# Mutating a minibinder against cytochrome c552

The target was cytochrome c552 from Epsilonproteobacteria.

Target sequence: MLKKLLVFTMLFAIAYAQMDLTERGKQIFMKYNCNICHKPKDDAAGVGPSLETISIHYLGNERKLVDFLKGESNPIIEPQRFGIMKPQLYKTKHMFEEDYRALAYYLTSINKNQ

Starting binder sequence: SSILKKKMAIVEEENELLDEEYEETEEELNAGGENAEELEEELEELEEMFDALLIIYVELKEMAKEEENQ

Backbone model:
């Protein structure tokens, strides 16, 4: 009875699922050194778009971000700078689908209001 | 400065040349053959070179930002 009530709590179930993806995505982000170019916020020295900017452009469309990370769709943020980013996608080309989803979820997590 | 921007353009050109080599090597690997291990080692070396170019590019970008602040 008590365990079922906790499982049916919409707030906890949703938050728990989101925290799992975020943490897994963050581990992948750091493992592949994405943080060297993708800072939390834009600044003039940034080599790639910030997580804040990525979140804005891909919010509600994480599938398209997954497709981009796989090299299966074109860049929508600063396409003129894709030449520097393109070879970095080679490092992750062997990841499983769930890893791509976790990474994409993390990349868009900074702008999610909770 | 125009000097830092020229250096960044050189790094961008080197990155493009190495990317062409990567795609050619990967295509050869995917076509099969007796030298697959050697081709895989070449792909790994190219990935290390991409990392080195990225680090240089990041440093040049930061130097260009500091120059604008003067």
């Amino acid at each position: 009875m008590l365990k079922k009530l906790l499982v049916f709590t919409m707030l906890f179930a949703i938050a728990y699922a989101q925290m799992d993806l975020t943490e897994r995505g963050k581990q992948i982000f750091m493992k592949y050194n994405c943080n060297i170019c993708h800072k939390p916020k834009d600044d003039a020295a940034g080599v790639g778009p910030s997580l804040e900017t990525i979140s804005i452009h891909y919010l509600g469309n994480e599938r398209k971000l997954v497709d981009f990370l796989k090299g299966e769709s074109n860049p929508i943020i600063e396409p003129q700078r894709f030449g520097i980013m393109k070879p970095q996608l080679y490092k992750t080309k062997h990841m499983f689908e769930e890893d791509y989803r976790a990474l994409a979820y993390y990349l868009t997590s900074i702008n999610k209001n909770q | 400065s125009s000097i830092l921007k020229k250096k960044m353009a050189i790094v961008e050109e080197e990155n493009e040349l190495l990317d062409e080599e990567y795609e050619e090597t990967e295509e050869e690997l995917n076509a099969g053959g007796e030298n697959a291990e050697e081709l895989e080692e070449e792909l790994e070396e190219l990935e290390e070179m991409f990392d080195a170019l990225l680090i240089i590019y990041v440093e040049l970008k930061e130097m260009a930002k500091e120059e604008e602040n003067q």

All structures and binding effects described here came from prediction, not from measurement.

## Round 1: Y22N and K65H

Predicted binding strength for the Y22N, K65H variant was lower than for its parent, the starting design. The binder exchanged an aromatic ring on helix 1 for a small amide, and a flexible lysine on helix 2 for histidine. Neither design could be placed reliably on the target, so no contacts explained the result. The pair was dropped.

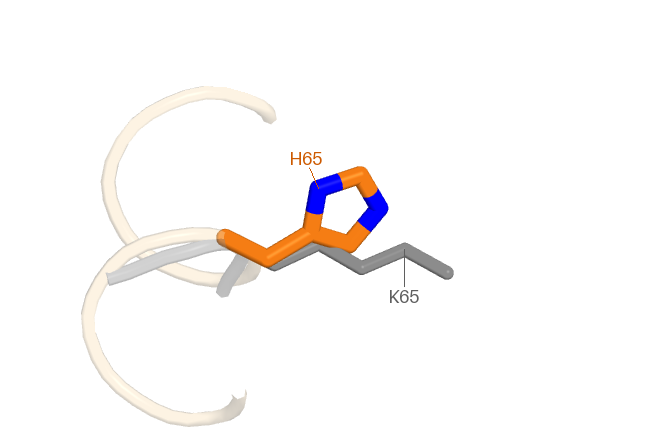
Binder mutation K65H, with the old binder overlaid on the new pose, the old side chain gray and the new one orange; target residues, blue in close-ups, were too distant to draw. In every panel, a dashed line is a polar contact in that particular model; only those that persist from model to model count as bonds in the text.

## Round 2: E12L and D19W

For E12L with D19W, binding was expected to fall. Both mutations replaced acids on helix 1 with hydrophobic side chains, one of them very bulky. Lost charge or added bulk might have mattered, but the binding geometry was uncertain before and after. The starting design remained the parent.

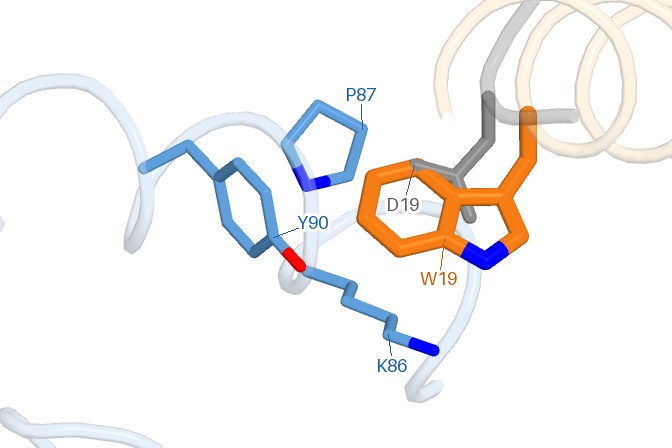
Binder mutation D19W with target K86, P87 and Y90.

## Round 3: D19P, E26L and Y57F

The D19P, E26L, Y57F variant lost predicted affinity. It gave up two acids on helix 1 and a hydroxyl on helix 2. Proline lacks the backbone NH that a helix uses for hydrogen bonding, which made D19P a plausible liability, though there was no dependable pose to check this against. None of the three was kept.

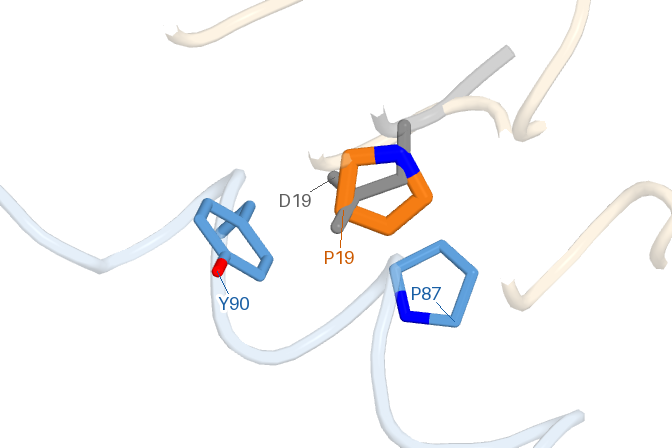
Binder mutation D19P with target P87 and Y90, the old binder overlaid on the new pose.

## Round 4: N15M

For the N15M variant, computed affinity declined. A short amide on helix 1, able to donate and accept hydrogen bonds, became a longer nonpolar chain. This suggested that asparagine suited the position better, but with both complexes unresolved the reason stayed open. The binder kept N15.

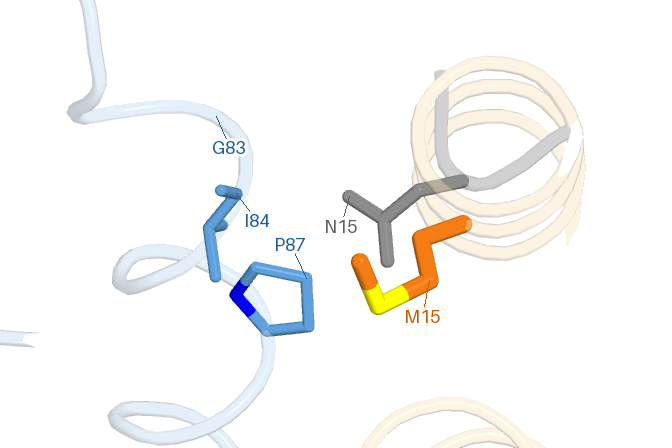
Binder mutation N15M with target G83, I84 and P87.

## Round 5: F50Y

The predicted effect of F50Y on binding was unfavorable. The mutation added only a hydroxyl to a ring on helix 2. Burying such a group without a hydrogen-bond partner is costly, although neither design docked clearly enough to show whether that happened here. F50 stayed.

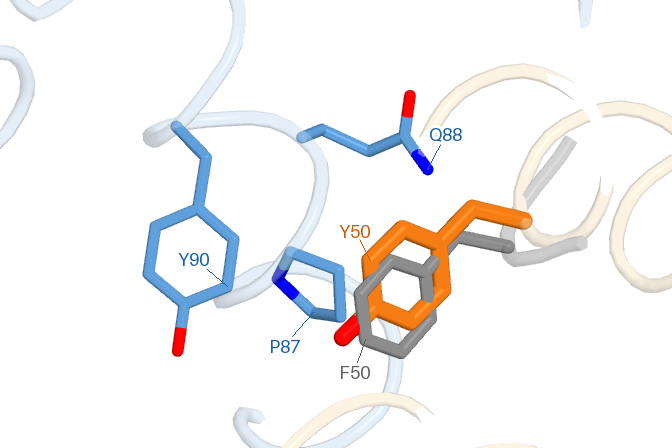
Binder mutation F50Y with target P87, Q88 and Y90.

## Round 6: E23D and Y57A

Swapping in E23D and Y57A gave a weaker predicted binder. The first shortened an acid on helix 1 by one methylene, and the second removed a whole aromatic ring from helix 2. Placement on the target remained uncertain, and the two effects could not be separated. Both mutations were discarded.

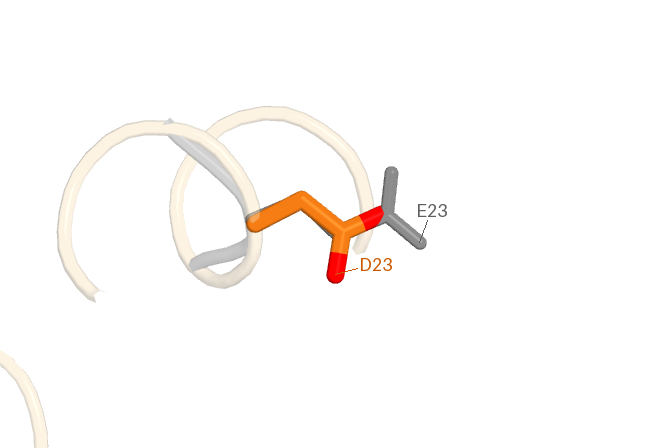
Binder mutation E23D, the old binder overlaid on the new pose, with no target residue near enough to draw.

## Round 7: V58R and E62L

Modelled binding strength for the V58R, E62L variant was below that of the parent. On successive turns of helix 2, a small hydrophobic residue became a long cation and an acid became hydrophobic. No trustworthy interface emerged to explain the outcome, and the starting design continued as parent.

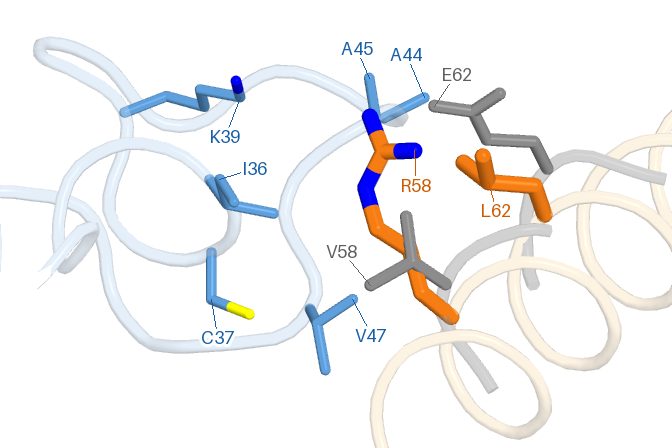
Binder mutations V58R and E62L with target I36, C37, K39, A44, A45 and V47.

## Round 8: K65H

For K65H alone, binding was expected to rise. The complex now had a well-defined pose, with binder H65, near the end of helix 2, resting against A44 and A45 in a target loop. A compact, largely neutral ring probably suited these small nonpolar residues better than a charged lysine did.

The variant became the parent. Since it differed from the round 1 variant only at position 22, the earlier predicted loss could now be traced to Y22N.

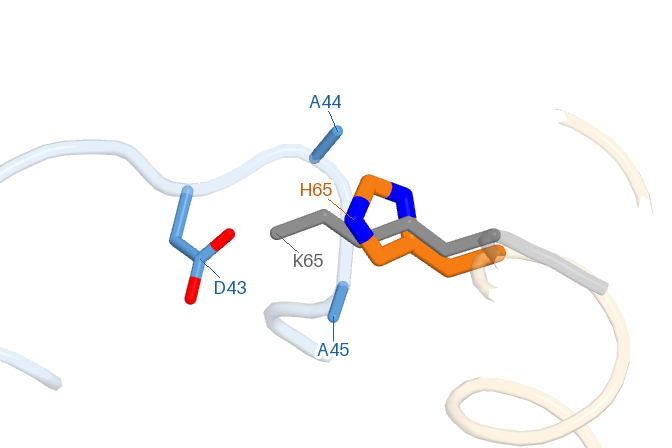
Binder mutation K65H with target D43, A44 and A45.

## Round 9: D51R

The D51R variant was predicted to lose affinity. In the parent, D51 on helix 2 formed a salt bridge with target K91. With arginine there, the binder no longer had a definite placement. Reversing the charge probably turned an attraction to the lysine into a repulsion, and D51 was retained.

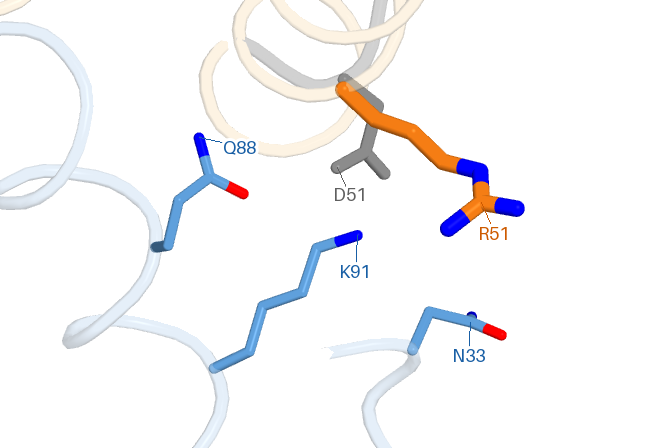
Binder mutation D51R with target N33, Q88 and K91.

## Round 10: D19G, D51E and L54W

For the D19G, D51E, L54W variant, computed affinity declined sharply. Binder D19 had formed a salt bridge with target K86, and had both touched and hydrogen-bonded to target Y90. On helix 2, D51 had paired with target K91, while L54 lay against target C37 and Q88.

The variant could not be docked reliably. Glycine removed a carboxylate and favors helices poorly, glutamate lengthened the reach of a charge, and tryptophan may have crowded the leucine's site. Any of these could have contributed, and all were dropped.

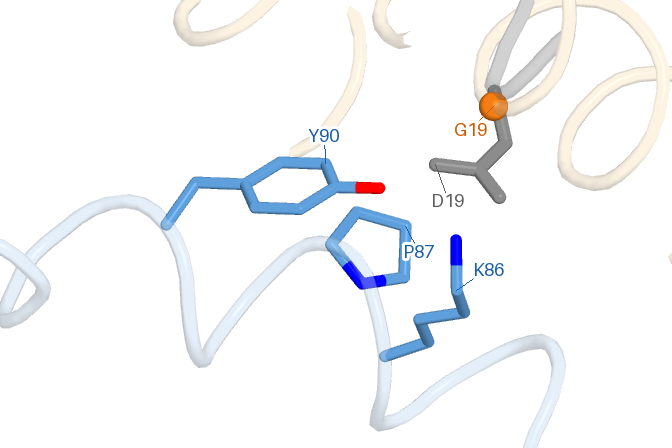
Binder mutation D19G with target K86, P87 and Y90, the variant overlaid on the parent's pose.

## Round 11: D19E and Y57F

The predicted effect of D19E with Y57F was strongly unfavorable for binding. In the parent, D19 engaged target K86 and Y90, and Y57 on helix 2 sat against target V47 and I84. The variant's pose was uncertain.

Both mutations were chemically conservative, since one kept the charge and the other the ring. The result suggested that the length of the aspartate, the hydroxyl of the tyrosine, or both mattered. The parent was unchanged.

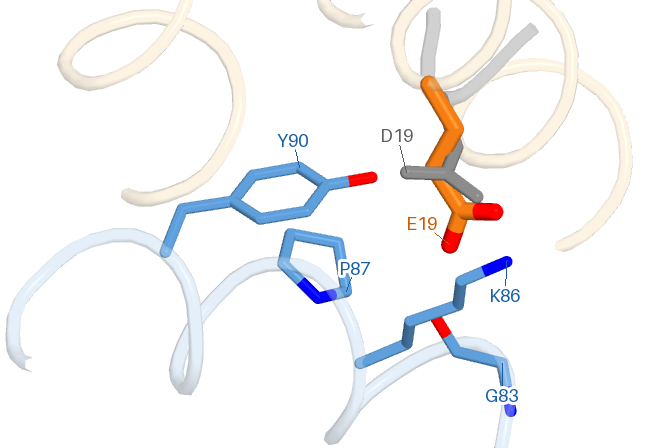
Binder mutation D19E with target G83, K86, P87 and Y90.

## Round 12: E26A and E62Q

With E26A and E62Q swapped in, the design was predicted to bind much like the parent. Binder E26 had made a salt bridge with target K93, whereas A26 had no lasting contact. Binder E62 had lacked a steady partner, and Q62 only grazed target A45.

Unless the two changes offset each other, that salt bridge contributed little, as is common for charge pairs exposed to water. Neither mutation was carried forward.

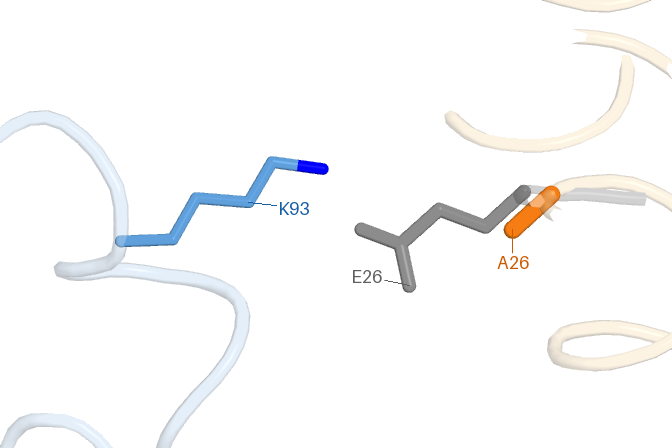
Binder mutation E26A with target K93.

## Round 13: H65F

Predicted binding strength for the H65F variant was about level with the parent. Phenylalanine leaned on target A44 and A45, as histidine had. Taken with round 8, this suggested that the alanine loop favored a flat ring over lysine and had little need for histidine's nitrogens. H65 remained in the parent.

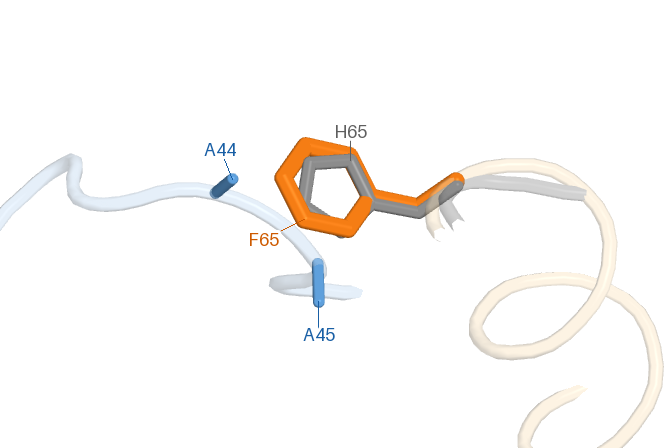
Binder mutation H65F with target A44 and A45.

## Round 14: Y22N, E23V and E26D

For Y22N, E23V and E26D together, binding was expected to fall steeply. All three positions on helix 1 had faced the target. Binder Y22 had rested on target Y90 and hydrogen-bonded to target K93, while binder E23 and E26 had formed salt bridges with target K86 and K93, respectively.

No clear pose survived. Rounds 1 and 8 had already implicated Y22N, and round 12 made position 26 a less likely cause, but removing the charge of E23 could also have been costly. The set was discarded.

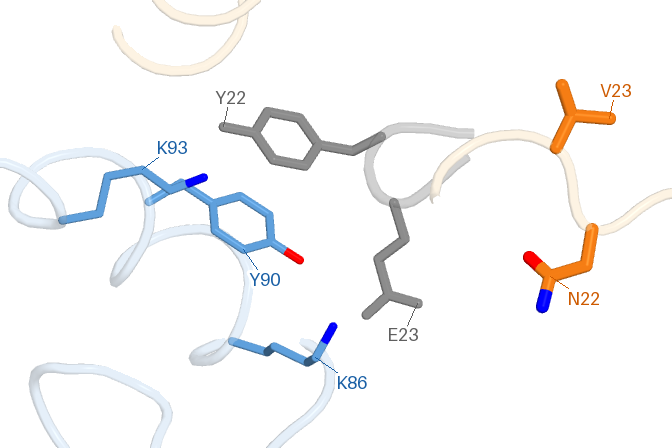
Binder mutations Y22N and E23V with target K86, Y90 and K93, the variant overlaid on the parent's pose.

## Round 15: I10T and K61H

The I10T, K61H variant gained a great deal of predicted affinity. Position 10 on helix 1 made no persistent contact with the target in either form. On helix 2, H61 lay against target A45 and V47, as K61 had, while binder L54 lost its contact with target C37.

Histidine may have covered this nonpolar loop without the cost of partly burying a charge, echoing position 65. However, the partners at position 61 were unchanged, and an indirect effect of I10T could not be excluded. Both mutations entered the new parent.

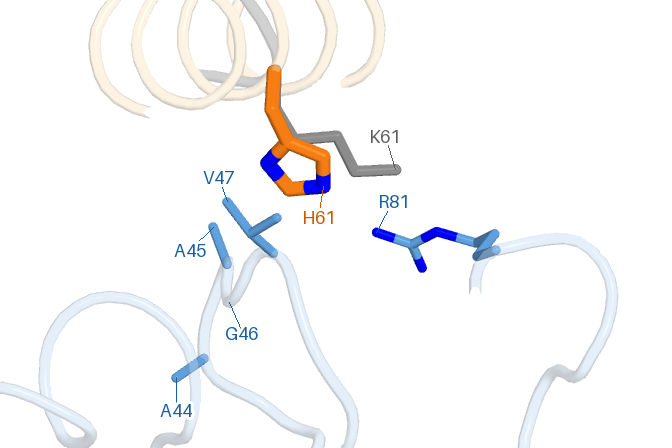
Binder mutation K61H with target A44, A45, G46, V47 and R81.

## Round 16: K5R, L17E and E47I

For the K5R, L17E, E47I variant, computed affinity improved. Positions 5 and 17 on helix 1 had no regular target partner before or after. On helix 2, E47 had brushed target Y90, and I47 lightly touched both Y90 and K91. Elsewhere, binder L54 regained target C37, and binder Y22 lost its hydrogen bond to target K93.

Isoleucine may have been a better neighbor for the target's aromatic ring, and glutamate may have suited a position away from the interface. These modest contact changes did not settle the cause. All three mutations were carried forward.

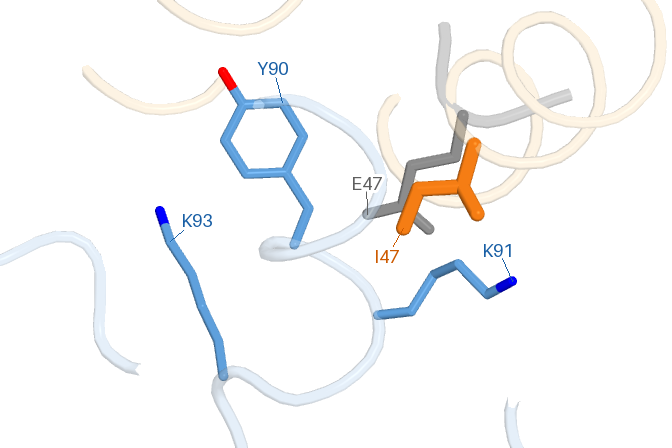
Binder mutation E47I with target Y90, K91 and K93.

## Round 17: E12I and L53S

The predicted effect of E12I with L53S was favorable for binding. On helix 1, E12 had lain against target I84, whereas I12 settled against target R81. On helix 2, L53 had no stable contact, and S53 just reached target I84.

The surroundings shifted too. Binder D19 fitted more closely against target K86, and binder Y57 gained a hydrogen bond to target R81. Binder N15, L54 and V58 lost their packing with target I84, C37 and I36, respectively. Isoleucine may have matched the nonpolar stem of the arginine, but this round alone could not divide the credit. The double mutant became the parent.

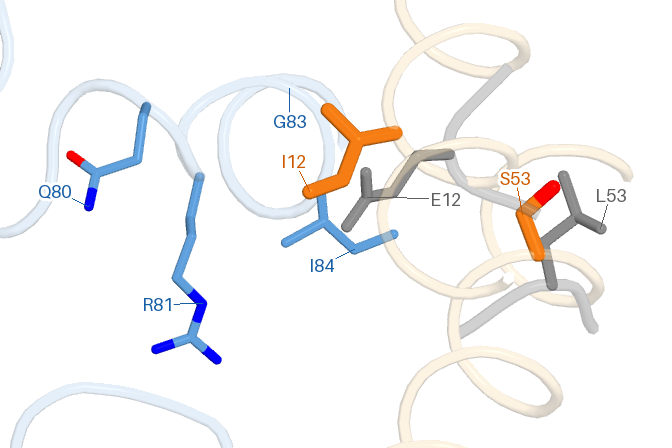
Binder mutations E12I and L53S with target Q80, R81, G83 and I84.

## Round 18: D19N and Y57R

Swapping in D19N and Y57R produced a far weaker predicted binder. Binder D19 had held target K86 by a salt bridge and target Y90 by a hydrogen bond. Binder Y57 had covered target V47 and I84 while hydrogen-bonding to target R81.

The variant had no dependable binding geometry. Asparagine removed the charge facing the lysine, and arginine put a cation where a ring had met hydrophobic residues and another arginine. Either could plausibly have disrupted the interface, and neither was kept.

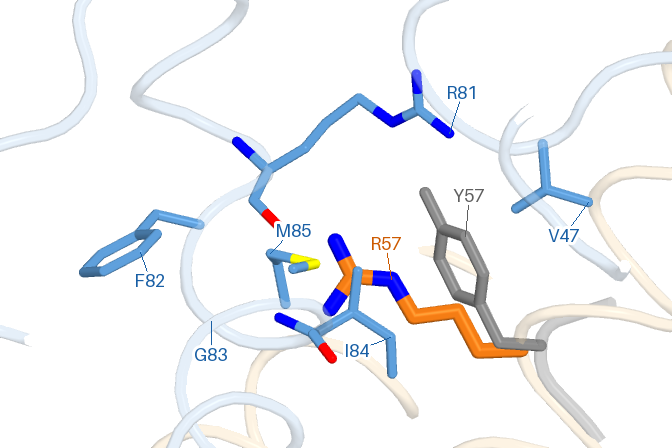
Binder mutation Y57R with target V47, R81, F82, G83, I84 and M85, the variant overlaid on the parent's pose.

## Round 19: I12E

Predicted binding strength for the I12E variant was far lower than for the parent. Binder position 12 left target R81 and returned to target I84, and binder N15 again lay against I84 as well.

Because S53 stayed in place, this reversion isolated position 12 and suggested that isoleucine had driven the predicted gain in round 17. An acid might have seemed a natural partner for target R81, yet E12 formed no salt bridge with it. Its charge was probably poorly accommodated beside the hydrophobic I84. The parent kept I12.

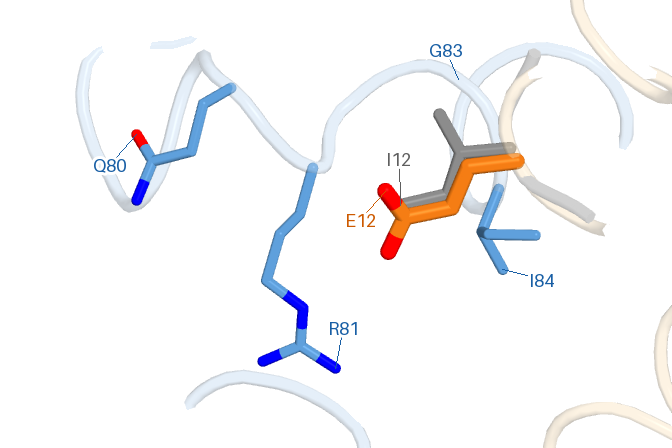
Binder mutation I12E with target Q80, R81, G83 and I84.

## The resulting design

The best design was the one made in round 17, and it was predicted to bind far better than the start. It carried K5R, I10T, E12I, L17E, E47I, L53S, K61H and K65H.

Final binder sequence: SSILRKKMATVIEENEELDEEYEETEEELNAGGENAEELEEELEELIEMFDASLIIYVELHEMAHEEENQ

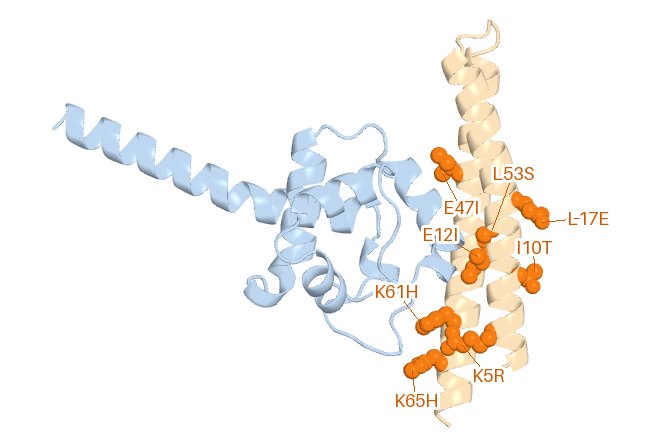
The whole final complex, with the target pale blue, the binder pale orange and the side chains that differed from the start as orange spheres.

## What the predictions favored against this target

At the target's A44 to V47 loop, the predictions favored rings and nonpolar surfaces. Histidine outperformed lysine at binder position 65, where phenylalanine did about as well. In the final complex, H65 also hydrogen-bonded to the backbone of target A44, and binder V58 and H61 met target V47, although H61 was only ever introduced together with I10T.

Around target R81 to I84, they favored hydrophobic isoleucine over glutamate at binder position 12, and a small amide at 15, where asparagine hydrogen-bonded to the backbone of target G83. Binder Y57 supplied both a ring for target V47 and I84 and a hydrogen bond to target R81.

Along target K86 to K91, they favored acids opposite the lysines: binder D19 and E23 for K86, and binder D51 for K91. Aromatic and aliphatic side chains covered the stretch between, with binder Y22, I47 and F50 on target Y90, F50 also on target P87, and L54 on target Q88. The salt bridge from binder E26 to target K93 appeared dispensable.

The clearest binder changes to avoid, according to the predictions, were glutamate at 12, methionine at 15, asparagine at 22, tyrosine at 50 and arginine at 51. Every variant that altered D19 or Y57 also lost predicted affinity. Those mutations always came with others, but even the conservative pair fared badly, so the predictions favored leaving both residues intact.